# Editing a minibinder against a Geoalkalibacter protein

The starting design is a 69-residue minibinder that lays its second helix against a zinc/iron-chelating domain-containing protein from Geoalkalibacter. Every structure and binding outcome here comes from prediction rather than experiment.

Target: MREEVAAYGRHLAHYDRWFERCLQRFSQRIRCAAGCSACCRALFDISLLDAALLQEGLRRLPAKVQTQVAERAWAIIARLQQRWPGFDHPFTLNHLPEDQWEVPEEDDTPCPLLDAQGRCLVYAYRPATCRLHGLPNIDEGGEVFQAQSCSHNFPGEDALEILELRADFRTVFREEAHLYRRFAEKVWGSPEVQADTFIAAVPFIDFTVLGARKRHDKL

Starting design: RRFKFRKINASSSNSPAAQRSMQAFIEFLERLIESLLEEIKENGGGDNSEKIEEIEEILELIEELEELQ

Computed backbone of the complex, before any changes:
């Protein structure tokens, strides 16, 4: 799976190149800048492939920093368990019945990987959402993959109308799905397994044992 | 607006789920120690005093967590 995670990291460069191109073209109307952490104060789900890449970034940090991140992450897990009492090891959302959890409307919980200056400690290892949320994700053919984006960008304008923000997201997201299926095959022995989690769970996931199904039916 | 978690008055830090999350944190710390020990082994007798101090601090944290169980 290390090869699959590395390939995913290279693939995510497509999202960064898109964002950088947009930023260069619209520098005065895109307000994303170093130290802005507005999108790092939100609860959202990430794929287990995102989590594996992010864990690689975490493991490269100094041991003291890793410990501090894990302490903050553990505190966040405790709060998630108050909201979802069934949120438990192995810390995937797929363990919860879909009718028992809600998409948070507002959450200002700081990401455990946010430093004191509002910067991501593992910027190069950011999940896909962290790279995409700043702007709408609309395919060149007009398909809307994500209309909502950071409200600080294009203030007073409708970013959905700005055609230059579009990219070949259909191709890029199809390749992401292909990479995820390869990863799922390595982790669970099945490319069909869909699993999501939260960033706060990342320190605590052991990808080497996720495929072990130790339920009551041990054939 | 983003959803805020509502505190559940009956939730407990002693629940089985809370114990498993604490155990997962302990396991994270143990893996970190293993990584530091591997770095010491690979350094082949170089100065490892900082890594040894880090291991000692992590062991102290694990002991504190185990006292909460």
């Amino acid at each position: 799976m290390r090869e699959e995670v590395a390939a995913y990291g290279r693939h995510l460069a497509h999202y960064d190149r898109w964002f950088e191109r947009c930023l260069q073209r619209f520098s005065q109307r895109i307000r994303c800048a170093a130290g802005c952490s507005a999108c790092c104060r939100a609860l959202f789900d990430i794929s287990l492939l995102d989590a594996a890449l992010l864990q690689e970034g975490l493991r490269r940090l100094p041991a003291k920093v890793q410990t501090q991140v894990a302490e903050r992450a553990w505190a966040i897990i405790a709060r998630l368990q108050q909201r979802w009492p069934g949120f438990d090891h192995p810390f995937t959302l797929n363990h919860l019945p879909e009718d028992q959890w809600e998409v948070p409307e507002e959450d200002d919980t700081p990401c455990p990987l946010l430093d004191a200056q509002g910067r991501c400690l593992v910027y190069a290892y950011r999940p896909a959402t962290c790279r995409l949320h700043g702007l709408p994700n609309i395919d060149e053919g007009g398909e809307v993959f994500q209309a909502q984006s950071c409200s600080h960008n294009f203030p007073g304008e409708d970013a959905l109308e700005i055609l230059e923000l579009r990219a070949d997201f259909r191709t890029v997201f199809r390749e992401e799905a292909h990479l995820y299926r390869r990863f799922a095959e390595k982790v669970w022995g099945s490319p069909e397994v869909q699993a999501d989690t939260f960033i706060a769970a990342v320190p605590f996931i052991d990808f080497t044992v996720l495929g072990a199904r130790k339920r009551h039916d041990k054939l | 607006r983003r959803f805020k978690f509502r505190k559940i008055n009956a939730s407990s830090s002693n629940s089985p789920a809370a114990q498993r999350s604490m155990q997962a944190f302990i396991e994270f710390l143990e893996r970190l120690i293993e990584s530091l020990l591997e770095e010491i082994k690979e350094n082949g007798g170089g100065d490892n005093s900082e890594k040894i101090e880090e291991i000692e601090e992590i062991l102290e944290l694990i002991e504190e967590l185990e006292e909460l169980q």

Binder A24, F25 and F28 cover a largely nonpolar patch around target A70, W74, P203 and F204, while binder L32 and L36 rest on target A63. In the preceding loop, binder A17 and S21 hydrogen-bond to target Q81 and W74 respectively, and binder R20 forms a salt bridge with target D88.

Each mutant is made from the current lead, and its edits carry forward only if it becomes the new lead. Edited positions always belong to the binder.

1. Q: Is binding lost with F to Y at position 25?

A: No, a gain is predicted, and this mutant becomes the current lead. The ring stays on target A70, W74 and F204 but leaves E71. As the binder shifts, its F3 and F5 reach target L93, W101 and E102, while its loop loses bonds to target Q81 and D88. Tyrosine preserves aromatic packing, and its hydroxyl may favor the new seating.

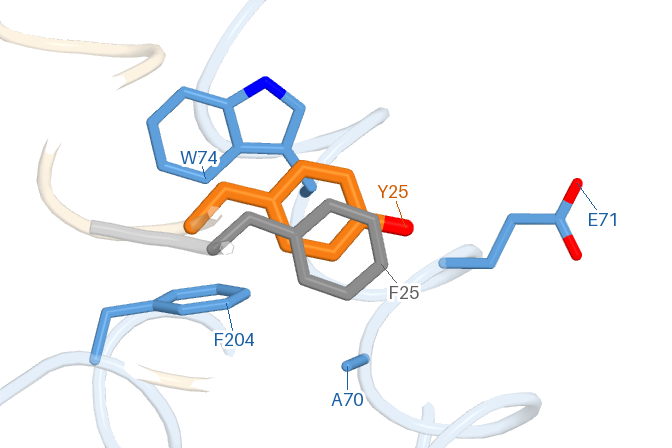
F to Y at position 25, with the old side chain gray, the new one orange, and target A70, E71, W74 and F204 blue. The close-ups each come from a single predicted structure, whose polar contacts are dashed; the text follows the consensus of the predictions, so the two can differ.

2. Q: Do R to E at position 1, Y to R at 25 and E to D at 54 strengthen the binder's hold?

A: No, predicted binding gets much weaker. Binder R25 loses target A70, and binder M22 leaves target W74, although binder D54 gains a salt bridge to target K64. A charge on the nonpolar patch is a plausible cause, but no edit is isolated.

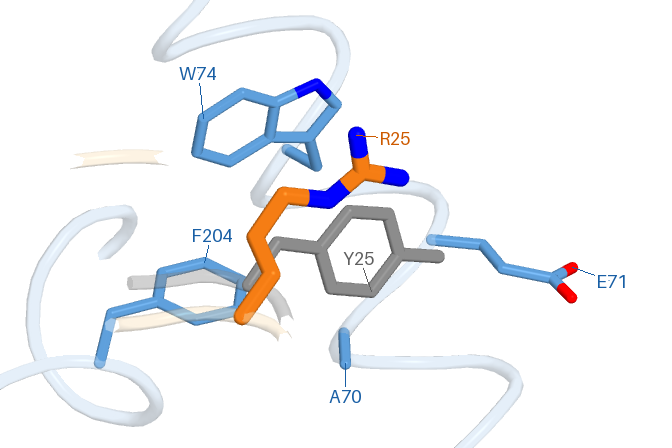
Y to R at position 25, beside target A70, E71, W74 and F204.

3. Q: Is binding increased, decreased or unchanged by S to T at position 21?

A: Sharply decreased, by prediction. Serine only brushes the target, whereas threonine hydrogen-bonds to target Q81 and meets F91. However, binder A24 and F28 lose target F91 and F204 respectively, suggesting that the branched side chain unseats the helix.

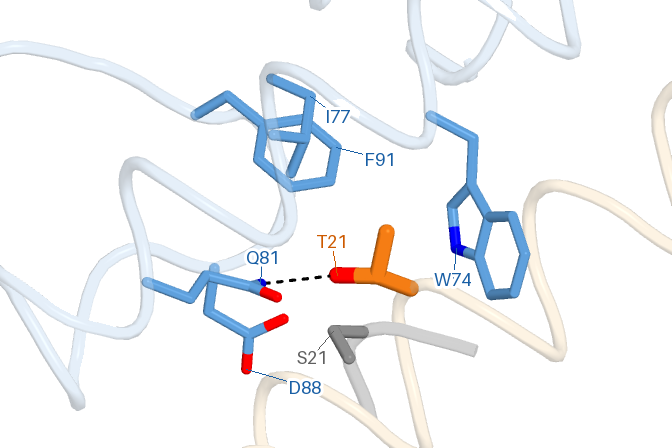
S to T at position 21, among target W74, Q81, D88 and F91.

4. Q: Could R to G at position 1, F to M at 3 and S to T at 21 weaken the interaction?

A: Yes, they are predicted to weaken it. Position 3 gives up its packing around target F44, L93 and W101, and binder A24 again leaves target F91. Threonine, harmful alone, probably contributes.

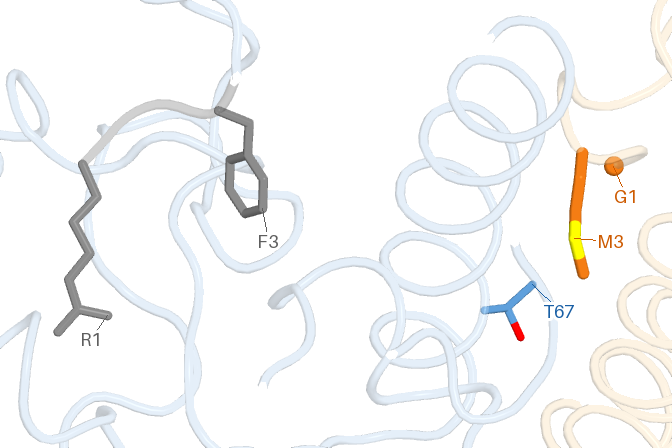
F to M at position 3 and R to G at 1, with target T67 and the old binder overlaid on the new pose.

5. Q: True or false: R to I at position 1, S to K at 15 and I to L at 58 change binding very little.

A: True, as modelled. All three positions only graze the target before and after, so there may be little to lose.

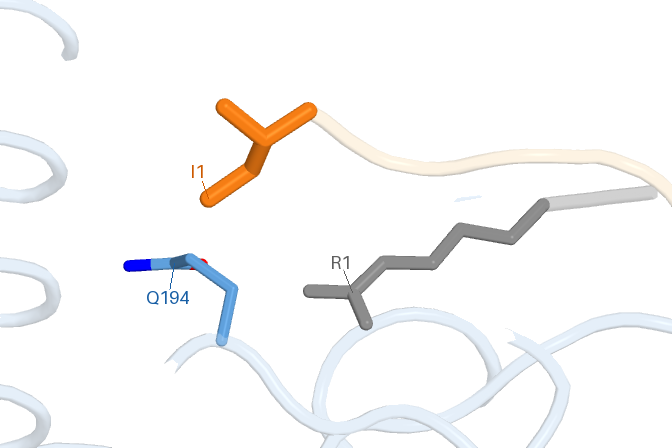
R to I at position 1, near target Q194, with the old binder overlaid on the new pose.

6. Q: Would you say F to M at position 3 improves on the current lead?

A: No, the prediction is roughly equal. Methionine loses the ring's packing against target F44, L93 and F198, but keeps W101 and makes a backbone hydrogen bond to target D45, which may compensate.

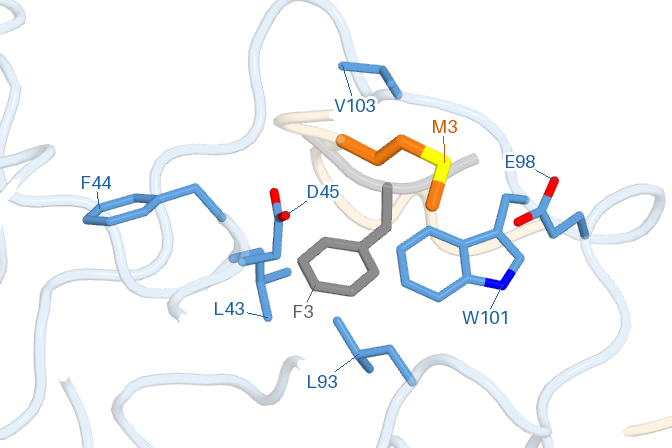
F to M at position 3, among target F44, D45, L93 and W101.

7. Q: Is binding lost with R to M at position 20, A to G at 24 and I to A at 58?

A: Yes, predicted binding declines steeply. Positions 20 and 58 have little contact to lose, but glycine removes the methyl group resting on target F91. It may also loosen the helix, though its share of the loss is uncertain.

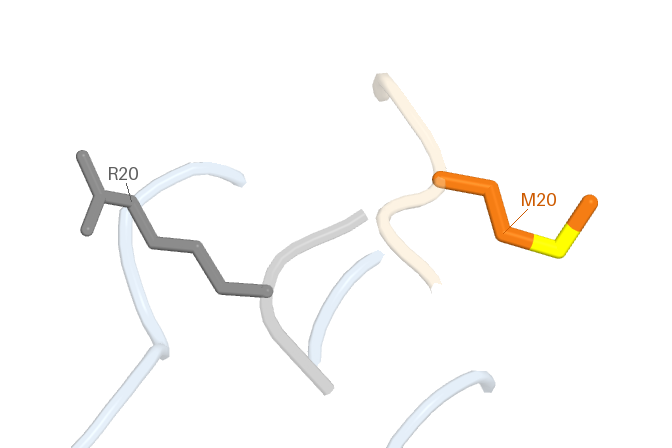
R to M at position 20, with the old binder overlaid on the new pose and no target residue close enough to draw.

8. Q: Do F to L at position 5, R to V at 20 and M to Q at 22 strengthen the binder's hold?

A: No, computed binding stays roughly where it is. Leucine merely skims target W101 through P104, where phenylalanine packs closely. Valine gains target Q81, perhaps offsetting this, and glutamine keeps target W74.

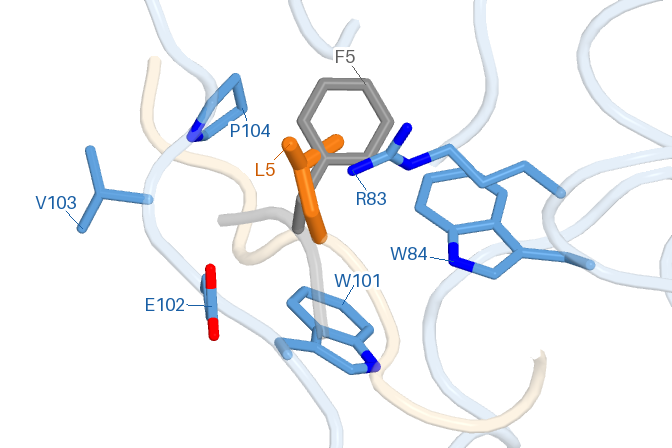
F to L at position 5, beside target R83, W84 and W101 through P104.

9. Q: Is binding increased, decreased or unchanged by R to K at position 2, I to N at 8 and I to S at 58?

A: Essentially unchanged, by prediction. Position 8 loses its packing on target R83 and W84, while binder E54 gains a hydrogen bond to target T67. Positions 2 and 58 remain peripheral.

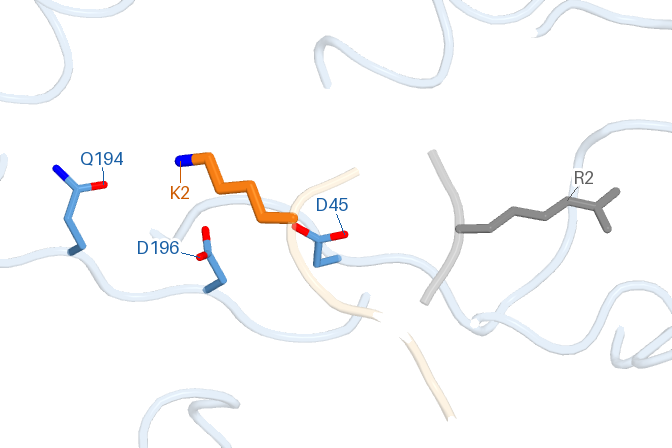
R to K at position 2, near target D45, Q194 and D196, with the old binder overlaid on the new pose.

10. Q: Could R to G at position 6, Y to Q at 25 and E to D at 54 weaken the interaction?

A: Yes, severe weakening is expected. The mutant cannot be placed reliably, so its contacts are unknown. Removing the ring that covers target A70, W74 and F204 is a likely factor, but the arginine lying along target D99 through W101 goes too.

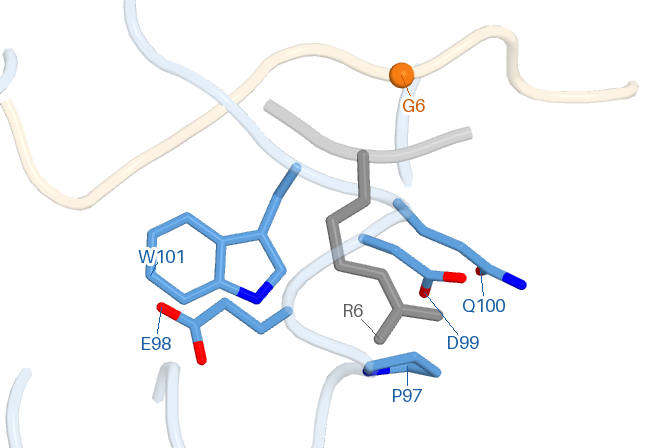
R to G at position 6, with target P97 through W101.

11. Q: True or false: A to L at position 24 changes binding very little.

A: False; predicted binding deteriorates greatly. Leucine keeps target F91 and adds H89, but the binder shifts and its F28 loses target F204. The space here seems too tight for a bulky side chain.

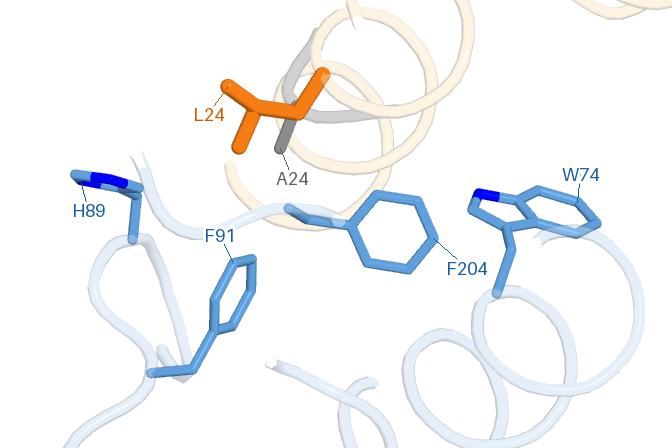
A to L at position 24, among target W74, H89, F91 and F204.

12. Q: Would you say A to Q at position 18 improves on the current lead?

A: No, it is predicted to be roughly equal. Neither residue holds a steady contact. Binder F3 slips off target L93 and W101, and binder F5 off target W84, suggesting those contacts are dispensable.

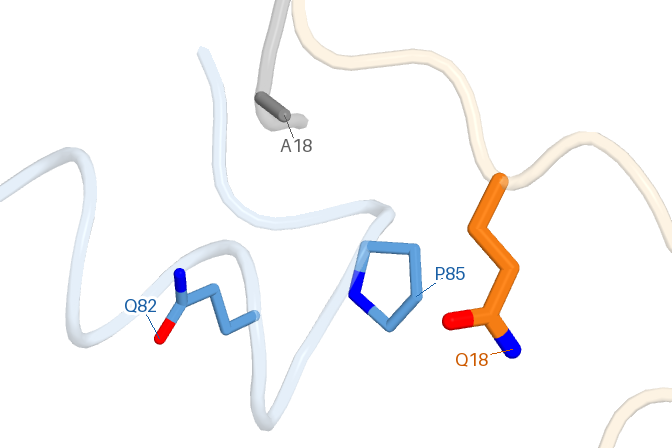
A to Q at position 18, near target Q82 and P85, with the old binder overlaid on the new pose.

13. Q: Is binding lost with R to K at position 6?

A: No, it is preserved in the prediction. Lysine keeps the charge but drops arginine's packing on target D99, Q100 and W101, which apparently contributes little.

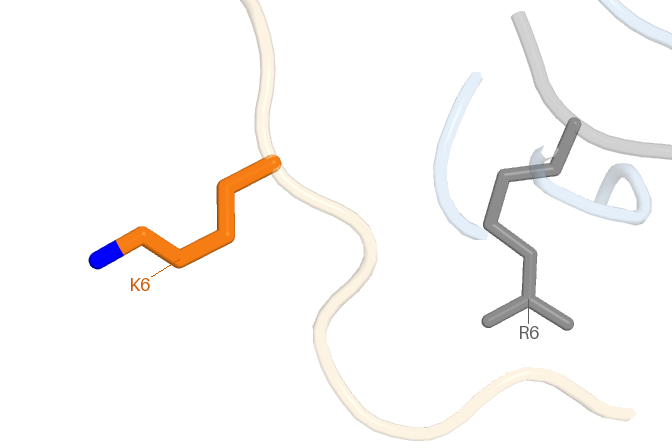
R to K at position 6, with the old binder overlaid on the new pose and no target residue close enough to draw.

14. Q: Do R to L at position 1, S to A at 21 and L to N at 32 strengthen the binder's hold?

A: No, modelled binding gets far weaker, and no dependable pose emerges. Of the replaced residues, only binder L32 sits firmly on the target, at A63 and Q66. Asparagine, polar and a poorer helix former, may not suit that spot, though the other edits could contribute.

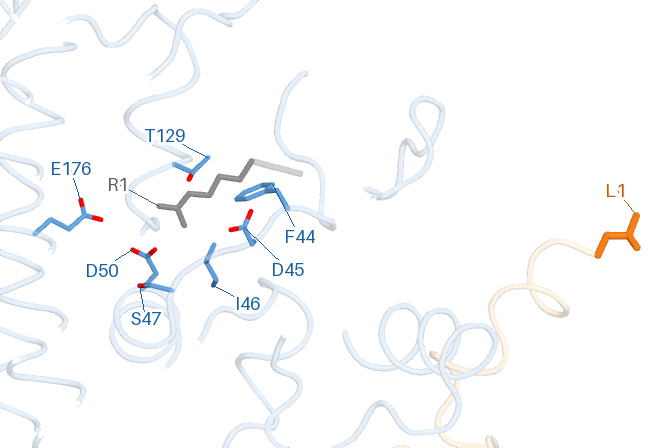
R to L at position 1, near target D45, S47, D50, T129 and E176, with the mutant overlaid on the earlier pose.

15. Q: Is binding increased, decreased or unchanged by I to V at position 8?

A: About unchanged, as computed. Valine, likewise branched and nonpolar, retains the packing on target R83 and W84. An added backbone hydrogen bond with target Q100 brings no evident benefit.

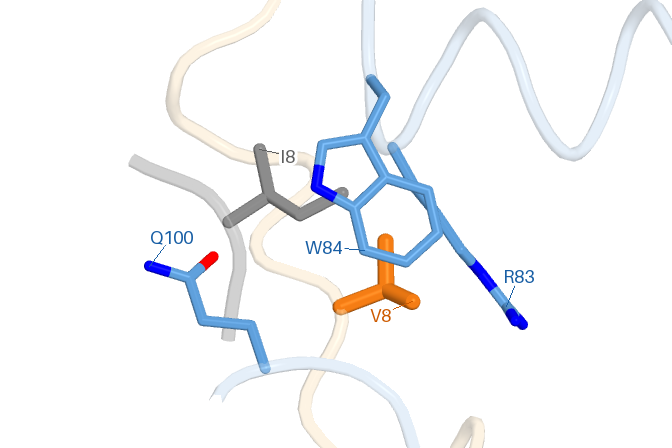
I to V at position 8, near target R83, W84 and Q100, with the old binder overlaid on the new pose.

16. Q: Could F to M at position 3, K to L at 4 and S to P at 21 weaken the interaction?

A: Unlikely; they are predicted to strengthen it, and this mutant becomes the current lead. Positions 3 and 4 let go of the target, including its W101. Binder P21 makes a backbone hydrogen bond to target Q81, while binder A18 bonds to the backbone of target P85 and rests on D88. Proline may stiffen the loop in a useful shape, but the edits share the credit.

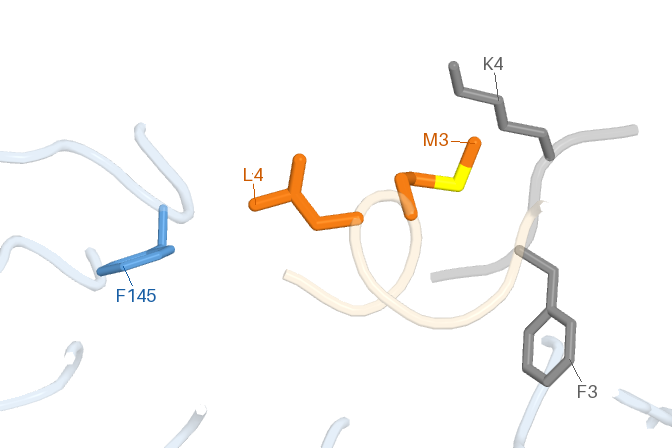
F to M at position 3 and K to L at 4, with target F145 and the old binder overlaid on the new pose.

17. Q: True or false: R to L at position 6, Y to F at 25 and I to W at 58 change binding very little.

A: False; predicted binding deteriorates. Position 6 loses its salt bridge to target D196, and the binder adopts a different pose, with its F25 around target F145 and F173 and its W58 on target E143 and R170. Phenylalanine fits the original patch in the starting design, so it seems unlikely to explain the move alone.

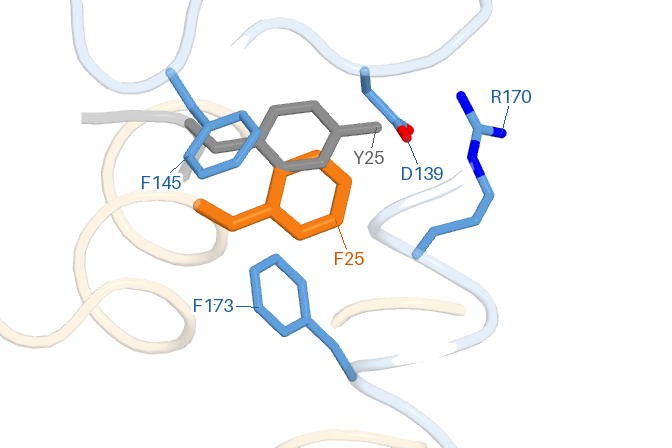
Y to F at position 25, near target D139, F145, R170 and F173, with the old binder overlaid on the new pose.

18. Q: Would you say A to Q at position 18 improves on the current lead, now that the loop holds proline?

A: No, the prediction is roughly equal. Glutamine only brushes target P85 and D88, losing alanine's backbone bond and packing, so those contacts seem inessential.

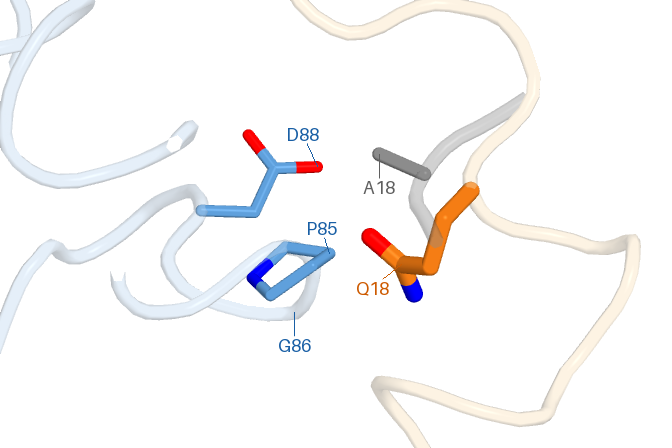
A to Q at position 18, beside target P85, G86 and D88.

The best design overall is mutant 16, whose interface is confidently predicted. It carries F to M at position 3, K to L at 4, S to P at 21 and F to Y at 25.

Final design: RRMLFRKINASSSNSPAAQRPMQAYIEFLERLIESLLEEIKENGGGDNSEKIEEIEEILELIEELEELQ

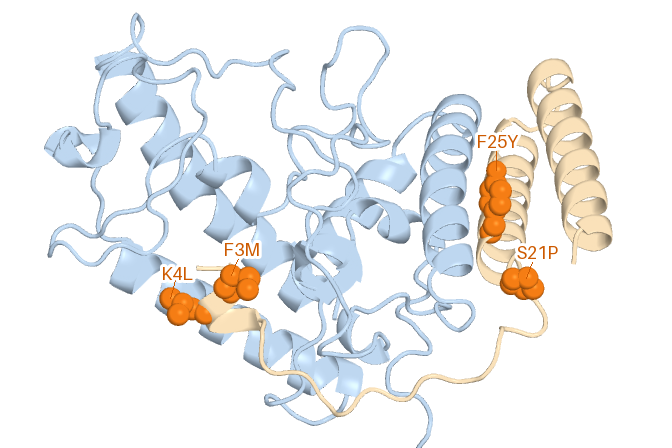
The final complex, with the target pale blue, the binder pale orange and side chains that differ from the start as orange spheres.

For this target, the predictions favor a helix presenting aromatic rings at binder positions 25 and 28 to target A70, W74, P203 and F204, with tyrosine preferred at 25. Small alanine suits position 24 against target F91, and leucines at 32 and 36 extend the packing to target A63. Positions 28 and 36 are never edited, so their importance is inferred from contacts.

In the loop, proline at 21 is favored together with its companion edits. The binder's N-terminal segment tolerates many changes, although its R1 and R6 end up in salt bridges with target E176 and D196 respectively.

The predictions argue directly against threonine at 21 and leucine at 24. Less certainly, from combined edits, they disfavor glycine at 24, arginine or glutamine at 25, and asparagine at 32. New contacts at the edge appear to be a poor trade for disturbed packing along the central helix.